# A nanobody against a protein phosphatase 2C-like protein

The target is a protein phosphatase 2C-like protein from Actinomycetes, possibly a single domain of it.

Target sequence: MPEITTAERAGVGLDGAPRPTEDRIVVLEHAVVLLDGATSPTPRERDGGWHSAHLAALLLDGGLRGDLADDLADAIARLAAAHDLTPGDAPSSTVAIVRWTDDTVDALVLADSPVVVFGAKTEVVSDDRLRNLRGKVTEITRWRNREGGFWVAEADPAAAHRAVRRSWPRDEVHTVLMATDGVSCGVDDYGLFPDWQSVVDITFAKGPEAVLDAVREAEANDPERVRWRRSKVHDDQALAVLRFDR

Starting nanobody, numbered sequentially along the chain: QVQLQESGGGLVQAGDSLRLSCAASGRTLSTYNTGWFRQAPGKEREFVAGIIGIVDFAHYADFVKGRFTISRDNVKNTVYLQMNSLKPEDTAVYYCAAGGGGIGRKISGGVDYWGQGTQVTVSS

Backbone model:
Amino acid sequence: MPEITTAERAGVGLDGAPRPTEDRIVVLEHAVVLLDGATSPTPRERDGGWHSAHLAALLLDGGLRGDLADDLADAIARLAAAHDLTPGDAPSSTVAIVRWTDDTVDALVLADSPVVVFGAKTEVVSDDRLRNLRGKVTEITRWRNREGGFWVAEADPAAAHRAVRRSWPRDEVHTVLMATDGVSCGVDDYGLFPDWQSVVDITFAKGPEAVLDAVREAEANDPERVRWRRSKVHDDQALAVLRFDR
Amino acid sequence: QVQLQESGGGLVQAGDSLRLSCAASGRTLSTYNTGWFRQAPGKEREFVAGIIGIVDFAHYADFVKGRFTISRDNVKNTVYLQMNSLKPEDTAVYYCAAGGGGIGRKISGGVDYWGQGTQVTVSS
């Protein structure tokens, strides 16, 4: 059992008002799941927070004991059936999964919640398809769960098989970091953290909340969102760091 | 409105130590990110060391780690760069930087304020 360190914090809504987080961290016996419920462009009774919460519950219930993509597909199918969700017209979430056995560490990433694996070298598992489309197409939502587009957990179980996947021998993995984009932006967009190792170092030296604080301070110094264009002043934040070695 | 003034540069011999200071006026630096950059003649300005302000976390460029130490004194509103075991390759103008965003090895999108620079020259 690795040492698992987590932190999470709710951001604000599109209107700047406080809202419950749509990010989820789920800790299973042999896995950690990170979900980022997507903000709907139009108001919905069942929004991204609803989706991430229900998908989290189904993944926990299923136990993630099989092939990760098959298990995710099953959870999406069960969610869609239980709530009559229609592909293309449903809320969605990003998914990051890390599972370990005695022999392996496995990662699955669907959309923009990265997994970072620290061993002999640092390896980032990221699904860059949404990032690669931004600035190249006029209506990003037309490309959701489509060939040539980007893929998320929504209502179509086939999306699970579009995830970016990696596997390592267990004994080659020292630490794993999982983050939603409310944290990874500190490395990727803000340049606040010089590298992912610094995020791990801050976590163990100052606690995981310190990472969240640093991102929030940078955003507080850009309240008009002009330095870094973003839809919300403060996004939801979720961070998990798994330490396998002593 | 922050103004940064470096001091402590000069001519030293290889192996010597030198301490640079960067005094800030106009605003307290305590939660700002701060750092040091350097520029040798004919070269691009490069990152040396930084502090992520709110968490008081120092980080360094690979080439100076172990020889240089960045620190700050919030009472004096001053950032320091202690440079030990100086080499001729460390000869440069050293600039203090501060900002609300990240200060690091990438081109410094997070820098809001630059100092005027202080010359450090290390002779053989």

All structures and outcomes here are computed predictions, and none has been measured experimentally.

## CDR1 and the CDR3 glycines

Round 1 combines Y32D and G101I, and the predicted result is a large setback. The binder's Y32, in CDR1, has no lasting contact, while G101, in CDR3, only grazes target R227 and W228. The variant cannot be placed reliably. A branched isoleucine may crowd that target loop, but the new aspartate could also be responsible.

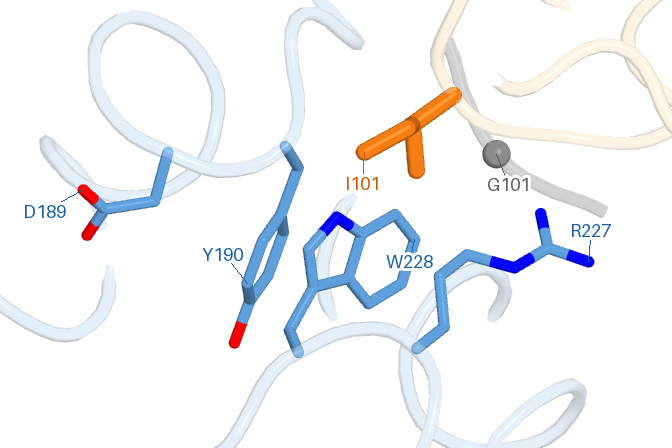
G101I laid onto the earlier pose near target D189, Y190, R227 and W228, with the old side chain gray, the new one orange and target residues blue. In every panel, a dashed line is a polar contact in that particular model; the text follows the consensus of the predictions, so the two can differ.

## CDR2 and the target surface from Y190 to K206

Under F57W, in round 2, predicted affinity moves sharply upward. The CDR2 phenylalanine rests on target S198, D201 and I202. Tryptophan gives up S198 but extends to A205 and K206, so the larger ring probably buries more of this helix. W57 enters the working design.

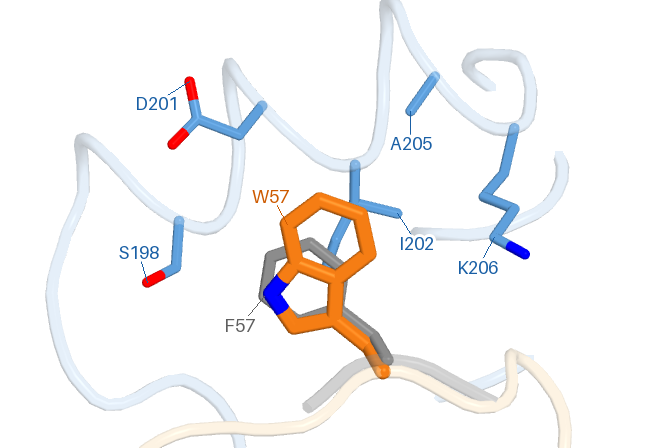
F57W beside target S198, D201, I202, A205 and K206.

Round 3 checks D56G, W57F and G102Y in silico, and they look like a major downgrade. Binder D56 lies at the fringe of target K206, W57 covers the helix, and G102 skims target Y190, G191, L192 and W228. No dependable pose emerges. The reversal at 57 presumably costs something, but this round cannot separate the three.

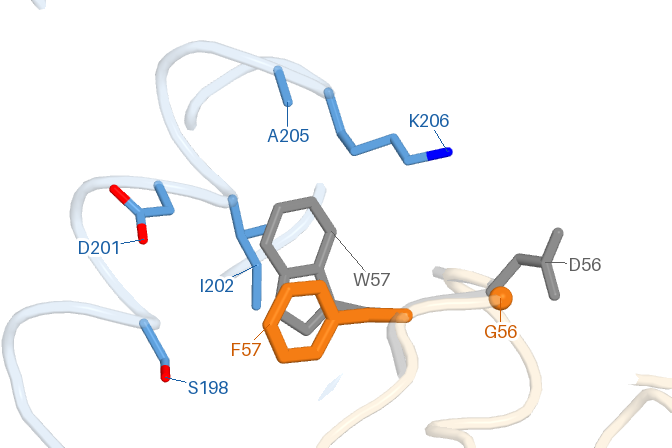
W57F and D56G laid onto the earlier pose near target S198, D201, I202, A205 and K206.

Round 4 makes G102Y alone, and the predicted outcome for binding is a steep decline. The pose again becomes uncertain, so this mutation is enough to do the damage. The glycine's light contacts probably reflect a backbone lying too near the target to leave room for a ring.

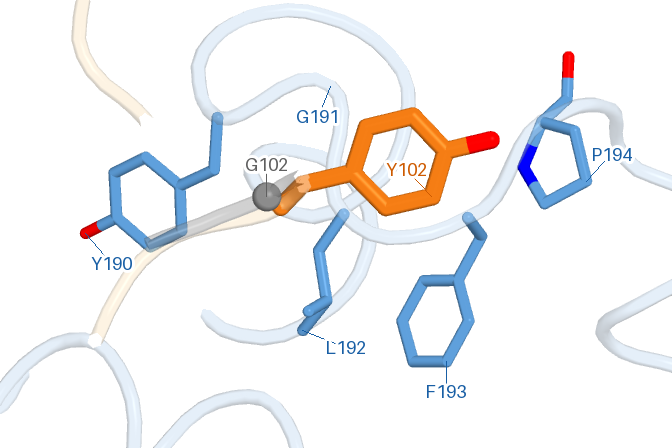
G102Y laid onto the earlier pose against the target stretch from Y190 to P194.

For I52L, G110L and D112S, in round 5, the prediction is a large setback. In the working design, I52 packs against target L192 and F193, G110 brushes R227, and D112 forms a salt bridge with that arginine. The variant has no trustworthy pose. Losing the charge pair is a plausible cause, though either new leucine could fit badly.

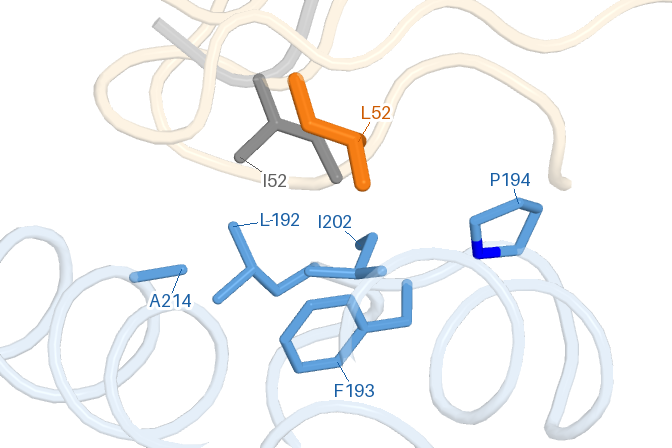
I52L near target L192, F193, P194, I202 and A214.

Under D56R, in round 6, modelled affinity drops a long way. Both side chains only just reach target K206. Elsewhere, binder G102 gains backbone hydrogen bonds to target Y190 and G191, while T31 loses its hydrogen bond to target E217. A positive charge near the lysine may shift the binder, although so slight a contact explains little.

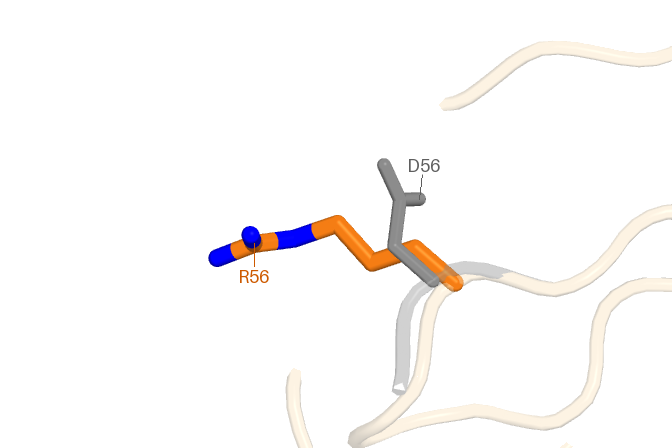
D56R, with no target residue near enough to be drawn.

## CDR3 at the target's R227

Round 7 tests R105K and G109N in silico, and the pair looks like an upgrade. Binder R105, which paired with target D195 in the starting design, has no stable partner by now, and neither does the lysine. G109 only skirts target R227 and W228, whereas N109 packs against R227 and hydrogen-bonds to it through both backbone and side chain. That suggests the source of the gain, though neither mutation is tested alone. Both are carried forward.

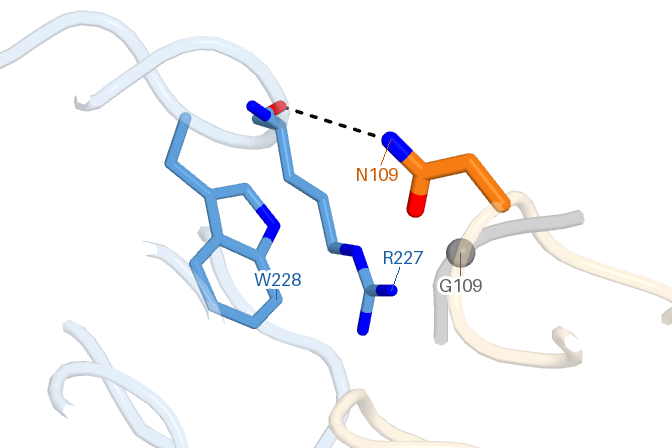
G109N beside target R227 and W228.

## Position 57 and the helix at D201

Round 8 introduces W57M and H59V, and predicted binding declines severely. Methionine meets the same target residues as tryptophan, and valine still rests on target P194. Binder F47 gains packing on P194, and I103 a backbone hydrogen bond to target G191. However, T31 leaves target E217, I52 leaves L192, and binder D62 approaches the like-charged target D195. The smaller side chains seem to let the binder settle differently.

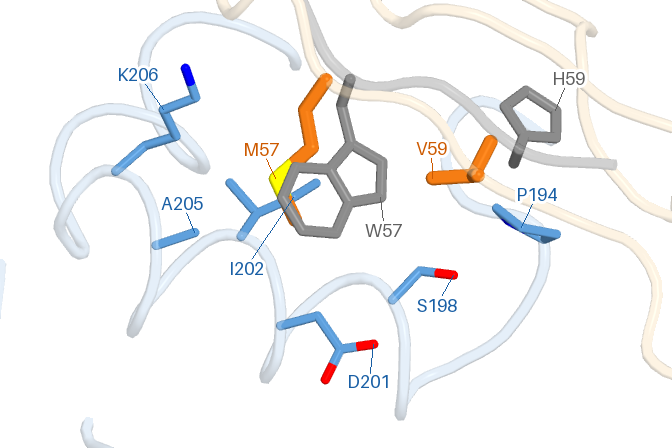
W57M and H59V against target P194, S198, D201, I202, A205 and K206.

The prediction for round 9, with W57Y, G99S and N109G, is an improvement. Tyrosine trades target A205 and K206 for S198, keeps packing on D201 and I202, and adds a hydrogen bond to D201, a natural partner for its hydroxyl. S99 brushes target R227, where G99 had no regular contact. G109 retains the backbone hydrogen bond to R227, so that bond does not need asparagine.

Binder V55 also gains packing on target I202, while S108 now lies against Y190 and bonds to the D189 backbone. No single mutation can take the credit, and all three join the working design.

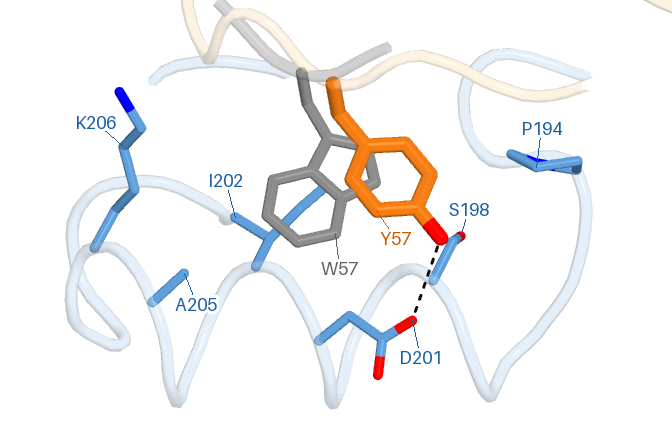
W57Y near target P194, S198, D201, I202, A205 and K206.

## The E217 helix and the flanking loops

Under N33E, I54L and D112G, in round 10, computed affinity falls heavily. Binder N33 sits at the edge of target L192, I54 packs along D213, A214 and E217, and D112 pairs with R227. The variant cannot be positioned with confidence. It removes the salt bridge and puts an acid near a hydrophobic residue, and either could contribute, as could the reshaped side chain at 54.

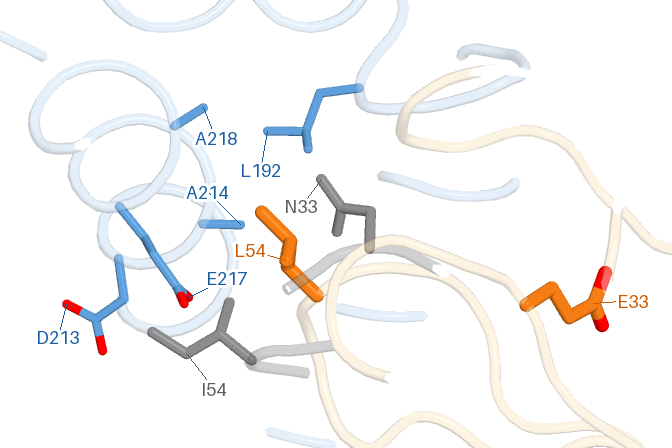
I54L and N33E near target L192, D213, A214, E217 and A218.

Round 11 checks Y32W and S108Q in silico, and they look like a downgrade. Tyrosine grazes target N221, and tryptophan adds only a glancing contact with E217. Q108 packs on target D189 and Y190 and keeps its backbone hydrogen bond to W228, but loses serine's side-chain bonds to W228 and the D189 backbone. Binder G100 gains a backbone bond to N221. Glutamine may simply be too long to replace the hydroxyl.

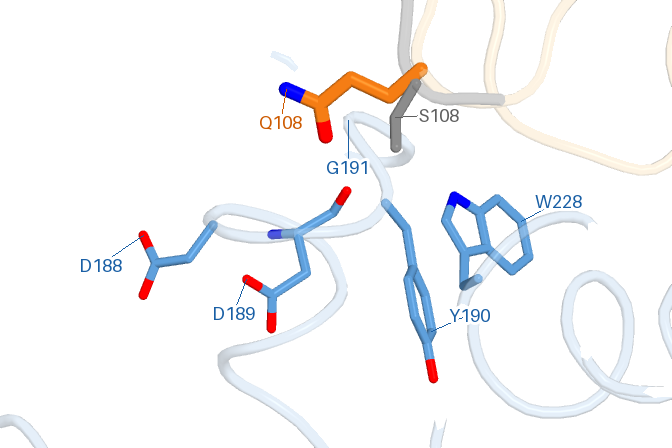
S108Q among target D188, D189, Y190, G191 and W228.

Round 12 makes N33L and G100L, and the modelled outcome is a steep decline. N33 hardly reaches target L192, and G100 lies lightly by A218, N221 and R227. The leucines pack on L192 and N221 respectively, but binder T31 loses its bond to target E217, and S108 loses hold of D189 and Y190. The added bulk may prop the surfaces apart.

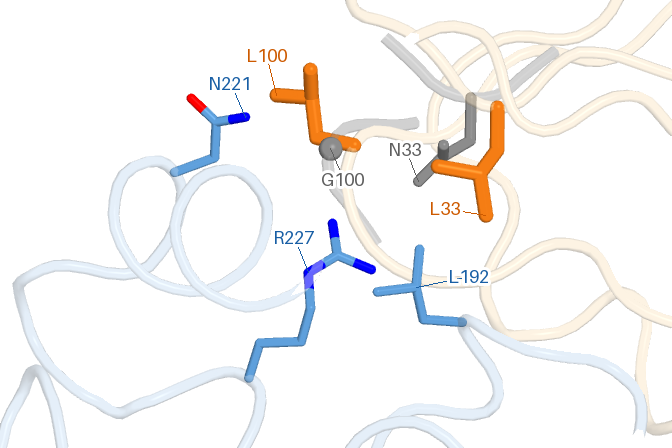
G100L and N33L near target L192, N221 and R227.

## CDR3 between Y190 and W228

For G101P, G102Y and S108R, in round 13, the prediction is a major setback. The two glycines run close along the target loops, and S108 bridges target D189 and W228. No reliable pose remains. G102Y was already damaging alone, so this says little about the proline or arginine.

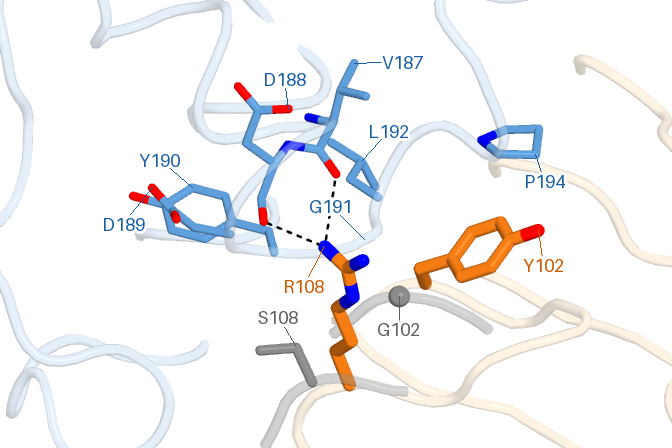
S108R and G102Y beside the target stretch from V187 to L192, and P194.

Under Y32R and G110S, in round 14, predicted affinity moves far downward. Arginine, like tyrosine, only brushes target N221, and serine preserves glycine's backbone hydrogen bond to target R227. Yet binder S108 loses its contacts with target D189 and Y190 and its backbone bond to W228. Position 110 may need glycine's flexibility to seat CDR3, though Y32R could also matter.

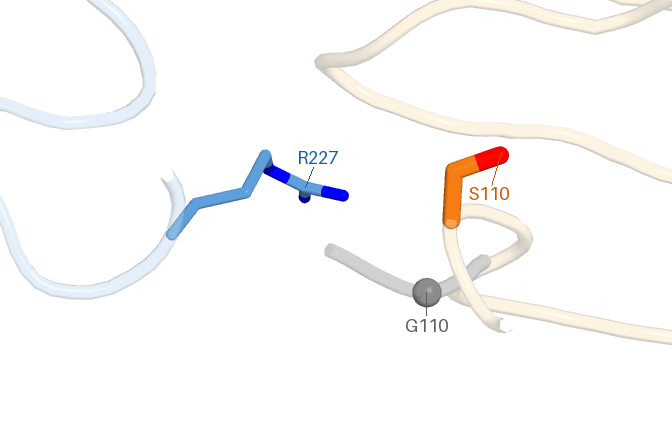
G110S beside target R227.

## What the target wants from a binder

The best design is that of round 9, which differs from the start by F57Y, G99S and R105K and is predicted to bind far better.

Final sequence: QVQLQESGGGLVQAGDSLRLSCAASGRTLSTYNTGWFRQAPGKEREFVAGIIGIVDYAHYADFVKGRFTISRDNVKNTVYLQMNSLKPEDTAVYYCAASGGGIGKKISGGVDYWGQGTQVTVSS

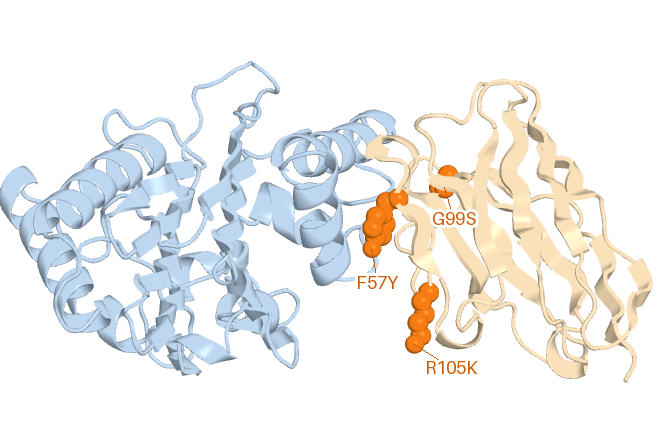
The final complex, with the target pale blue, the binder pale orange and side chains that differ from the start as orange spheres.

The predictions favor a large aromatic at binder position 57, over target D201 and I202. Tryptophan outperforms phenylalanine, and the best design has a tyrosine that hydrogen-bonds to D201. Around it, branched hydrophobics carry the packing: I52 on target L192 and F193, I54 on D213 through E217, and V55 on I202 and A210. Binder H59 covers target P194, and the small polar T31 bonds to target E217.

In CDR3, they favor a short hydroxyl at 108, between target D189 and W228, with glycines at 109 and 110 and an acid at 112 holding target R227. Tyrosine at 102 and arginine at 56 should be avoided, since each alone sharply weakens predicted binding. Bulk at 100 or 101, replacing Y32 and removing D112 also accompany predicted losses, though always alongside other mutations. New contacts tend not to pay when those made by T31 or S108 are lost.